# Side-chain swaps in a minibinder for a copper-binding protein

The starting design is a 78-residue minibinder that sets two helices against a four-helix bundle copper-binding protein from Bacteroidota. All structures, and all verdicts on whether binding rises, falls or holds, come from computation rather than measurement.

Target: MKNSAMIEACLACFAACEMCATECIKMISADHLRCIALCRDCAEICALCIKLEQRDSEFSHDVMQLCVESCTACAAECEKFAAHHDHCRECAEVCRKCASECQAA

Starting design: QSQQEIYDNFARMVDDIYDRVQEIRRSGGRDDEDDEEVRQFYQLIKLVIDYMREQGIPMSEDLSRQLRELMRLLEALQ

Co-folded model of the target and the binder:
């Protein structure tokens, strides 16, 4: 698989961000509003990144750069809650890995 | 966390937000922190309502009526 490390990281990031957003919504707290928004955006961008890379799209590189930005912002926000919420800690770790893989690709 | 817990937590939050919104209205609602708080309440309520609809969690008629009034009050303050 072309860029298999990047693809695997994006798949993991998509799953972790969807789970994290859902868990944060269920907490029913305004403190997590930014985390929810960033996780939902990051998940969508990761999914797009996978699709365009597999299609050899001329836009794949541009979307990978967007993925670096969104994963970095999402990780930073999730890290604010990582000490007390495992879903935020895991999501932040996966987002950091995904940003690294998209940068290296 | 069960659907009943989600419902109970949301209903309690709606009561708390309603009381807070009435306090903001009595004070004239001109503080920048009050404006941000109102925006956050509006966003949070919409997110939880959407989640409950997606999960098929029913709302009582009383809660639905309270929510409609609360959303109108929040919109008026924005």
């Amino acid at each position: 698989m072309k860029n298999s490390a990047m693809i695997e990281a994006c798949l993991a990031c998509f799953a972790a961000c969807e789970m994290c957003a859902t868990e944060c919504i269920k907490m029913i707290s305004a403190d997590h509003l930014r985390c929810i928004a960033l996780c939902r955006d990051c998940a969508e961008i990761c999914a797009l990144c996978i699709k365009l890379e597999q299609r050899d799209s001329e836009f794949s590189h541009d979307v990978m750069q967007l993925c670096v930005e969104s994963c970095t912002a999402c990780a930073a926000e999730c890290e604010k809650f990582a000490a007390h919420h495992d879903h935020c800690r895991e999501c932040a770790e996966v987002c950091r890995k995904c940003a690294s893989e998209c940068q290296a690709a | 966390q069960s659907q009943q817990e989600i419902y109970d937590n949301f209903a309690r939050m709606v009561d708390d937000i309603y009381d807070r919104v009435q306090e903001i209205r009595r004070s004239g609602g001109r503080d920048d922190e009050d404006d941000e708080e109102v925006r956050q309440f509006y966003q949070l309520i919409k997110l939880v309502i959407d989640y409950m609809r997606e999960q098929g969690i029913p709302m009582s008629e009383d809660l639905s009526r309270q929510l409609r009034e609360l959303m109108r009050l929040l919109e008026a303050l924005q």

From the binder's first helix, I6 rests on target K26, while F10 and M13 meet I28 in a target loop. From the second, Q40 and Q43 lie against target L33, L44 spans target I28, S29, A30 and L33, L47 meets target I36, V48 meets target I28, and Y51 covers target I25 and K26. The binder's terminal Q1 hydrogen-bonds to the backbone of target K26.

Each design is compared with the parent sequence, the best so far.

## Design 1: N to L at position 9, V to A at position 48

Is binding preserved, improved or reduced following these swaps?

Prediction: Greatly reduced. In the parent, N9 grazes target I28 and V48 packs against it. The variant finds no reliable placement. Alanine may leave a hydrophobic gap, though L9 could also be responsible.

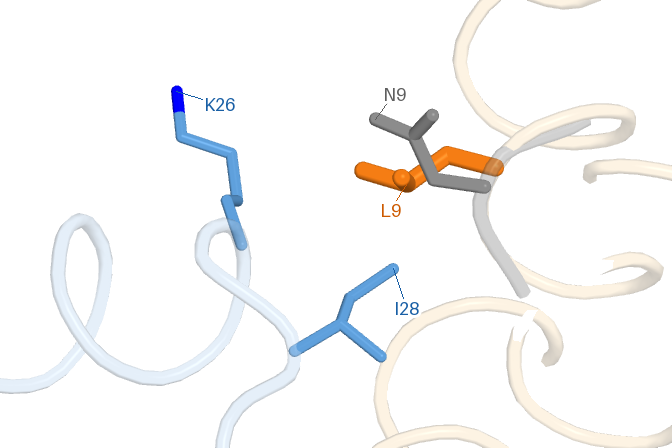
N to L at position 9, overlaid on the parent's pose near target K26 and I28, with the old side chain gray, the new orange and target residues blue. Each close-up shows one of several predicted models, with close polar atoms joined by dashes; the text goes by what most predictions agree on, which may be fewer bonds.

## Design 2: Q to E at position 43, Y to F at position 51

True or false: these swaps strengthen binding.

Prediction: False; binding weakens. F51 keeps tyrosine's contacts with target I25 and K26 and adds T22, but E43 largely loses glutamine's contact with target L33. A charge may suit that greasy neighbor poorly, or the missing tyrosine hydroxyl may matter.

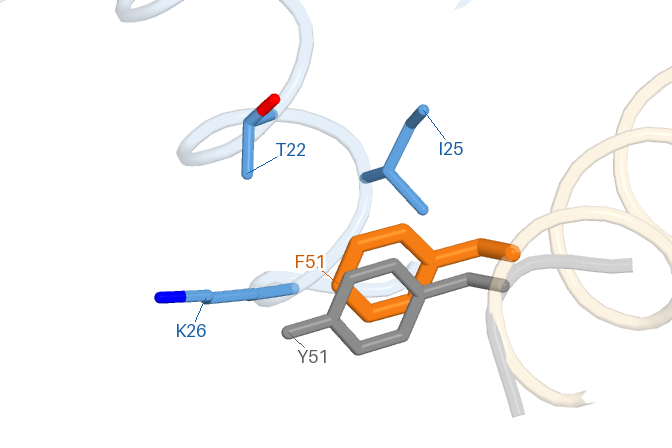
Y to F at position 51, with target T22, I25 and K26.

## Design 3: Q to V at position 43, L to I at position 47

Is this variant likely to gain or lose affinity?

Prediction: Likely to lose a great deal. Q43 and L47 normally meet target L33 and I36, but no dependable complex emerges here. Both replacements branch close to the backbone, which may limit their reach and strain the second helix.

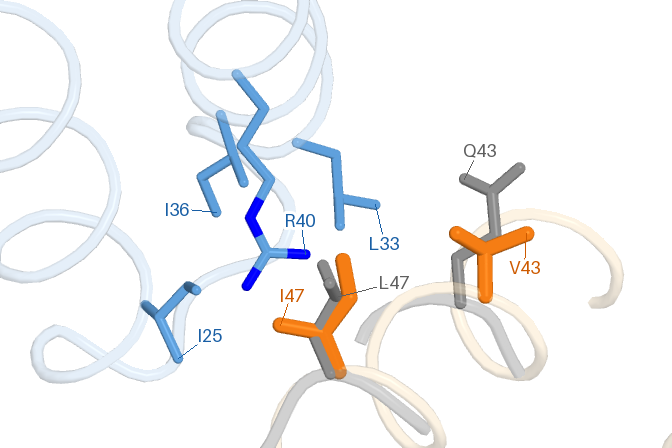
Swaps to V43 and I47, overlaid on the parent's pose, with target I25, L33, I36 and R40.

## Design 4: Q to L at position 43, L to M at position 47

Do these swaps give better affinity than the parent sequence has?

Prediction: No, far poorer. The binder's placement against target L33 and I36 is again uncertain. Both replacements are hydrophobic and favor helices, so those properties alone appear insufficient here.

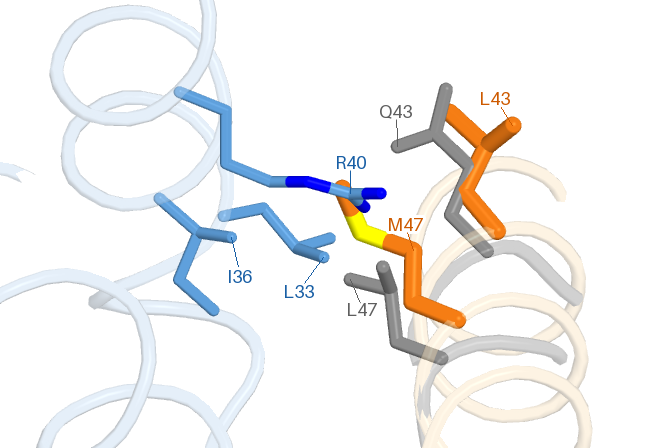
Swaps to L43 and M47, with target L33, I36 and R40.

## Design 5: F to N at position 10, Q to M at position 43

Hypothetically, would these swaps make binding worse or better?

Prediction: Worse. N10 only brushes target I28, and M43 only brushes target L33. Binder N9 gains contact with I28, while N9 and R12 hydrogen-bond to the target backbone at K26 and M27. These gains apparently cannot replace the lost packing.

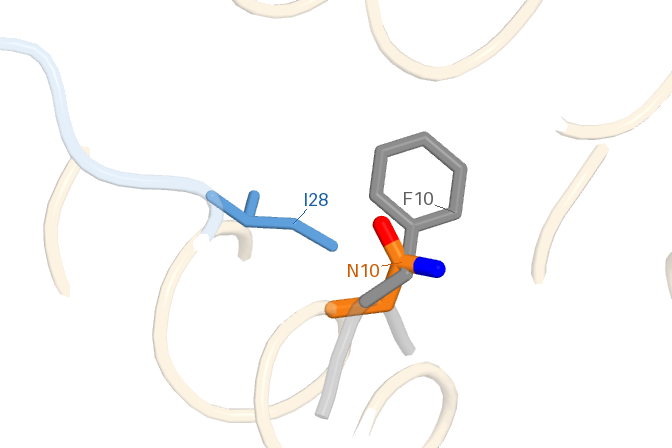
F to N at position 10, with target I28.

## Design 6: Q to W at position 1, F to L at position 10

Do these swaps preserve, improve or reduce binding?

Prediction: They reduce it sharply, leaving no trustworthy pose. Tryptophan removes the amide side chain of Q1, which bonds to target K26, and leucine offers target I28 less surface than phenylalanine. Either could contribute.

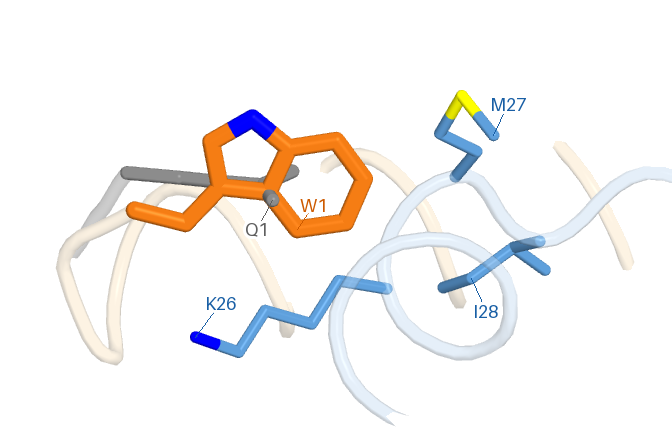
Q to W at position 1, with target K26, M27 and I28.

## Design 7: Q to K at position 40, M to L at position 52

True or false: this pair strengthens binding.

Prediction: True, binding improves. K40 lies against target L33 as glutamine did, plausibly through its hydrocarbon stem. Position 52, in the second helix, has no lasting target contact before or after. The contacts do not explain the gain. This design becomes the parent sequence.

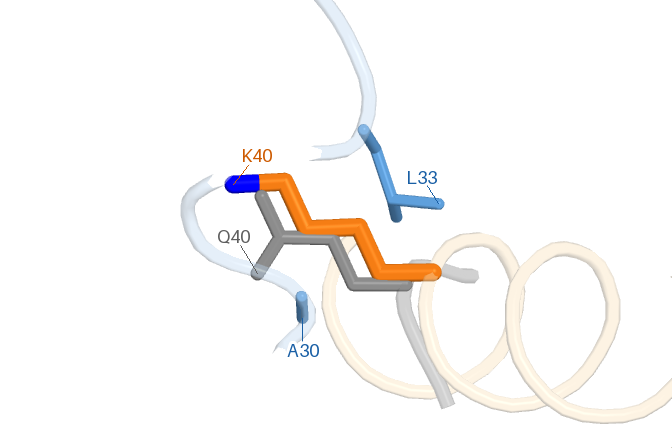
Q to K at position 40, with target A30 and L33.

## Design 8: M to H at position 13, Q to I at position 43

Should this variant gain or lose affinity?

Prediction: Likely to lose it. H13 still meets target I28, and I43 still meets target L33. Binder N9 gains a backbone hydrogen bond to target K26, and F10 gains packing on K26 and I28. Polar histidine may nevertheless suit I28 less well than flexible, oily methionine.

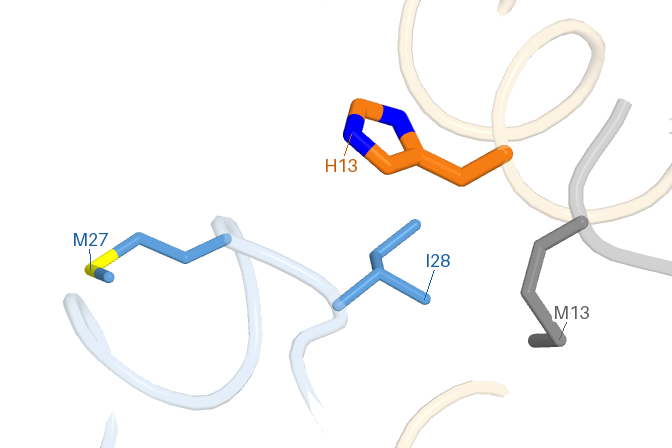
M to H at position 13, with target M27 and I28.

## Design 9: I to V at position 6, K to E at position 40

Does this pair give better affinity than the parent sequence has?

Prediction: No, about equal. The smaller V6 still reaches target K26. E40 keeps target L33 and adds A30, while binder L47 picks up target I25. The extra contacts bring no clear benefit, and the parent stays.

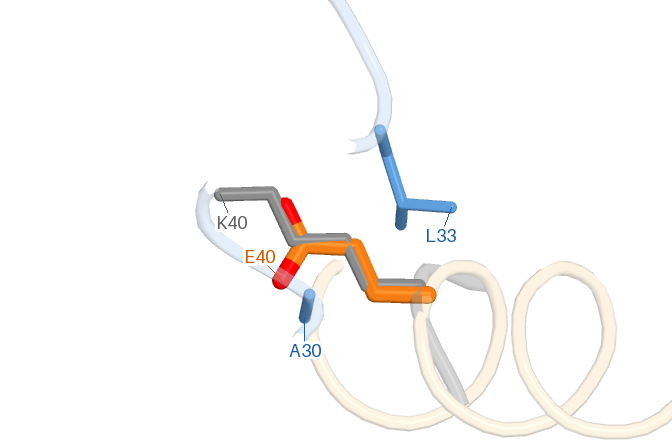
K to E at position 40, with target A30 and L33.

## Design 10: K to F at position 40, V to I at position 48

Would these swaps make the binder worse or better?

Prediction: Much worse, with no settled pose. A rigid ring replaces lysine beside target L33, and position 48, which starts out against target I28, gains a carbon. Crowding at either site is possible.

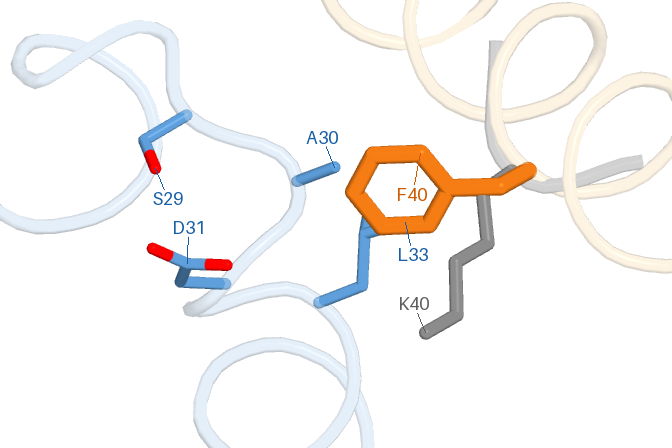
K to F at position 40, overlaid on the parent's pose, with target S29, A30, D31 and L33.

## Design 11: S to T at position 2, M to H at position 13

Is binding preserved, improved or reduced with this pair?

Prediction: Reduced. Position 2, in the terminal loop, makes no steady target contact either way. H13 keeps target I28, while binder F10 and K40 gain packing on target I28 and A30, respectively. Histidine now features in two weaker designs, suggesting that methionine fits better.

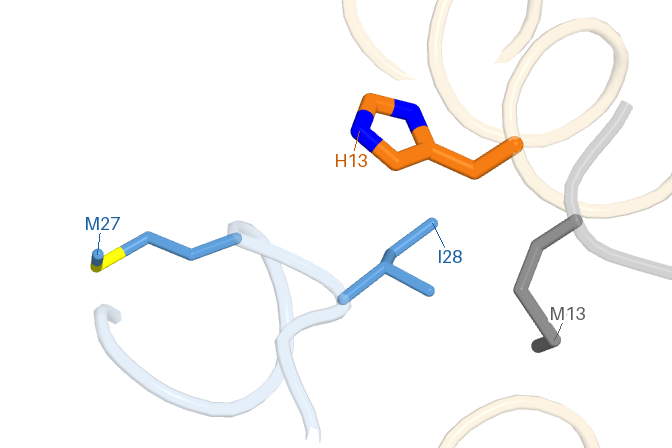
M to H at position 13, with target M27 and I28.

## Design 12: I to T at position 17, K to E at position 40

True or false: these changes strengthen binding.

Prediction: True, binding improves. E40 again adds target A30 to L33, and binder L47 reaches target I25. Neither residue at position 17, in the first helix, holds a target contact. Since E40 brings no net gain in design 9, T17 may help indirectly, though it is never tested alone. This becomes the parent sequence.

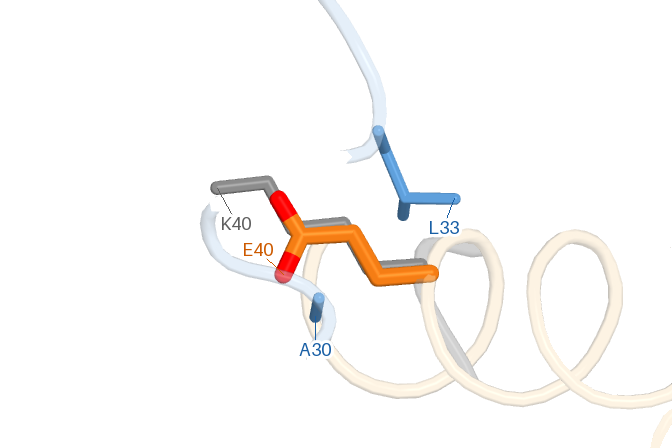
K to E at position 40, with target A30 and L33.

## Design 13: F to M at position 10, L to R at position 47

Is a gain or a loss of affinity more likely?

Prediction: A large loss, with no convincing docked arrangement. Methionine removes the ring that meets target I28. Arginine puts a charge where leucine packs against target I25 and I36, near target R40, probably an unwelcoming setting.

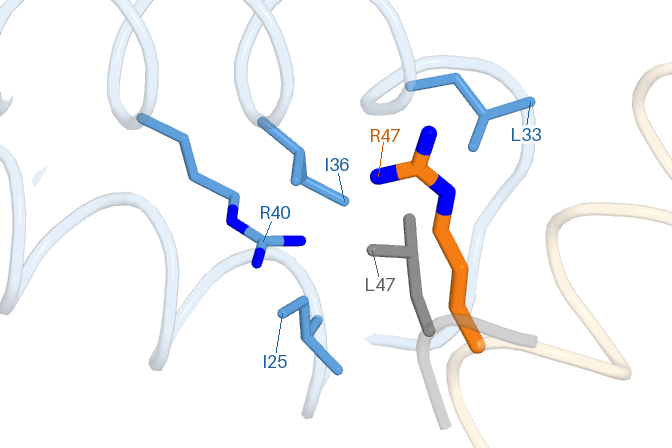
L to R at position 47, with target I25, L33, I36 and R40.

## Design 14: F to Y at position 10, E to D at position 40

Do these swaps raise affinity above that of the parent sequence?

Prediction: No, it falls steeply. Y10 still meets target I28 but brings a hydroxyl to a nonpolar contact. The shorter D40 keeps target L33 and loses A30, and binder L47 loses target I25. Even these conservative swaps seem to disturb the fit.

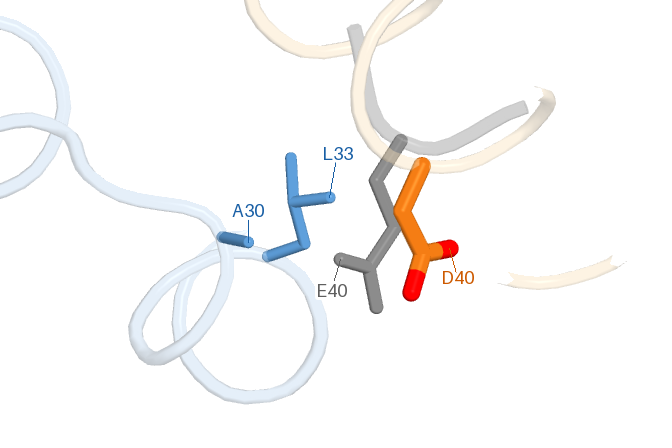
E to D at position 40, with target A30 and L33.

## Design 15: Q to S at position 1, I to V at position 6

Hypothetically, would this pair make binding worse or better?

Prediction: Neither. Q1 only skims target K26 in this parent, so serine gives up little by losing that contact. V6 maintains the packing on K26. The parent stays.

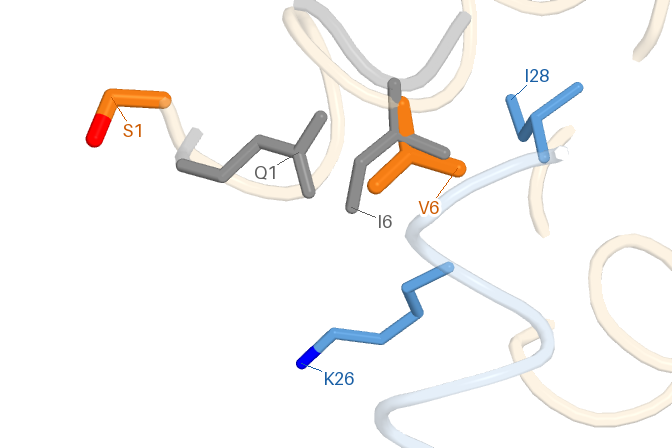
Swaps to S1 and V6, with target K26 and I28.

## Design 16: E to I at position 40, L to W at position 47

Is binding preserved, improved or reduced after these changes?

Prediction: Greatly reduced. I40 retains target A30 and L33. W47 keeps target I25 and I36 and spreads onto L33, A37 and R40. However, binder L44 loses target I28 and L33, and Y51 loses target I25, suggesting that the bulky ring props the surfaces apart.

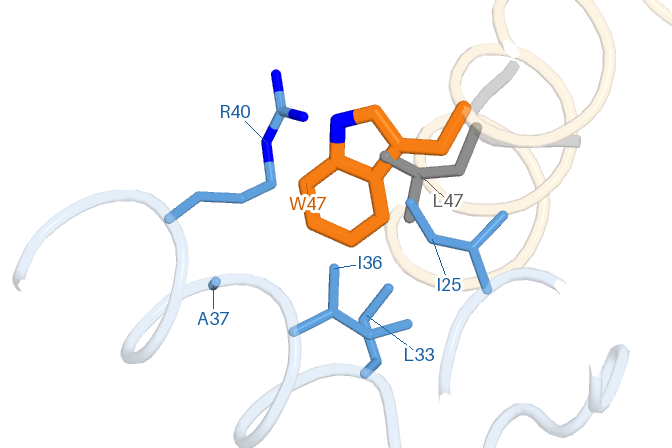
L to W at position 47, with target I25, L33, I36, A37 and R40.

## Design 17: I to V at position 6, D to Q at position 50

True or false: this variant binds more strongly.

Prediction: False; binding is essentially unchanged. V6 keeps target K26. In the second helix, Q50 just reaches target R40, where aspartate has no steady contact, but the touch is probably too light to matter. Neither swap is kept.

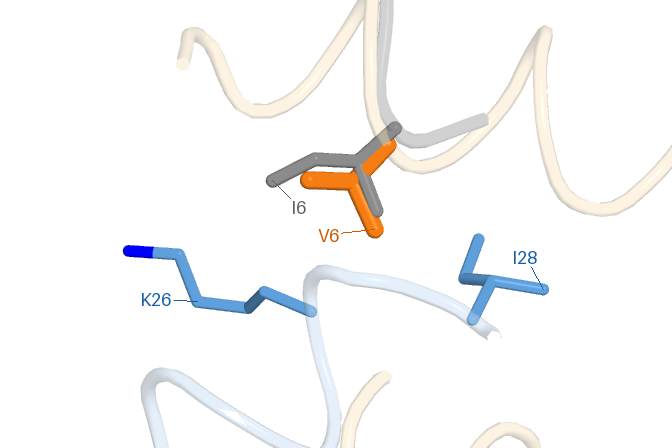
I to V at position 6, with target K26 and I28.

## Design 18: I to V at position 6, R to A at position 26

Is this variant likely to gain or lose affinity?

Prediction: Likely neither. V6 again rests on target K26. Binder position 26, in the first helix, has no steady target contact as arginine or alanine, so its charge appears dispensable. The parent stays.

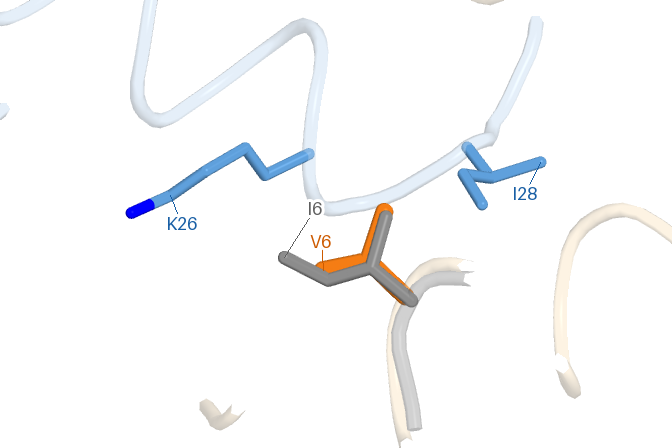
I to V at position 6, with target K26 and I28.

## What the target wants from a binder

Design 12 is best overall, with far better predicted binding than the start and a confidently modelled interface. It carries I to T at position 17, Q to E at position 40 and M to L at position 52.

Final design: QSQQEIYDNFARMVDDTYDRVQEIRRSGGRDDEDDEEVREFYQLIKLVIDYLREQGIPMSEDLSRQLRELMRLLEALQ

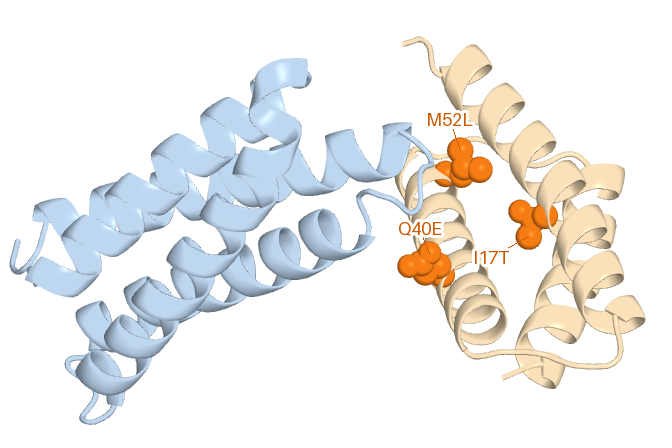
The final complex, with the target pale blue, the binder pale orange and side chains that differ from the start as orange spheres.

The predictions favor closely fitting hydrophobic side chains: F10 and M13 against target I28, and L47 against target I25 and I36. The untested L44 bridges target I28, S29 and L33, while aromatic Y51 covers target T22, I25 and K26. Position 6 accepts isoleucine or valine against target K26.

Beside target L33, the predictions favor long side chains with polar ends: glutamine at position 43, and glutamate or lysine at position 40. Because swaps come in pairs, all these preferences are inferences.

They argue against replacing F10 or Q43, resizing V48, or using histidine at position 13, aspartate or hydrophobic residues at position 40, and charge or extra bulk at position 47. Added contacts alone do not ensure better predicted binding, particularly when neighbors lose theirs.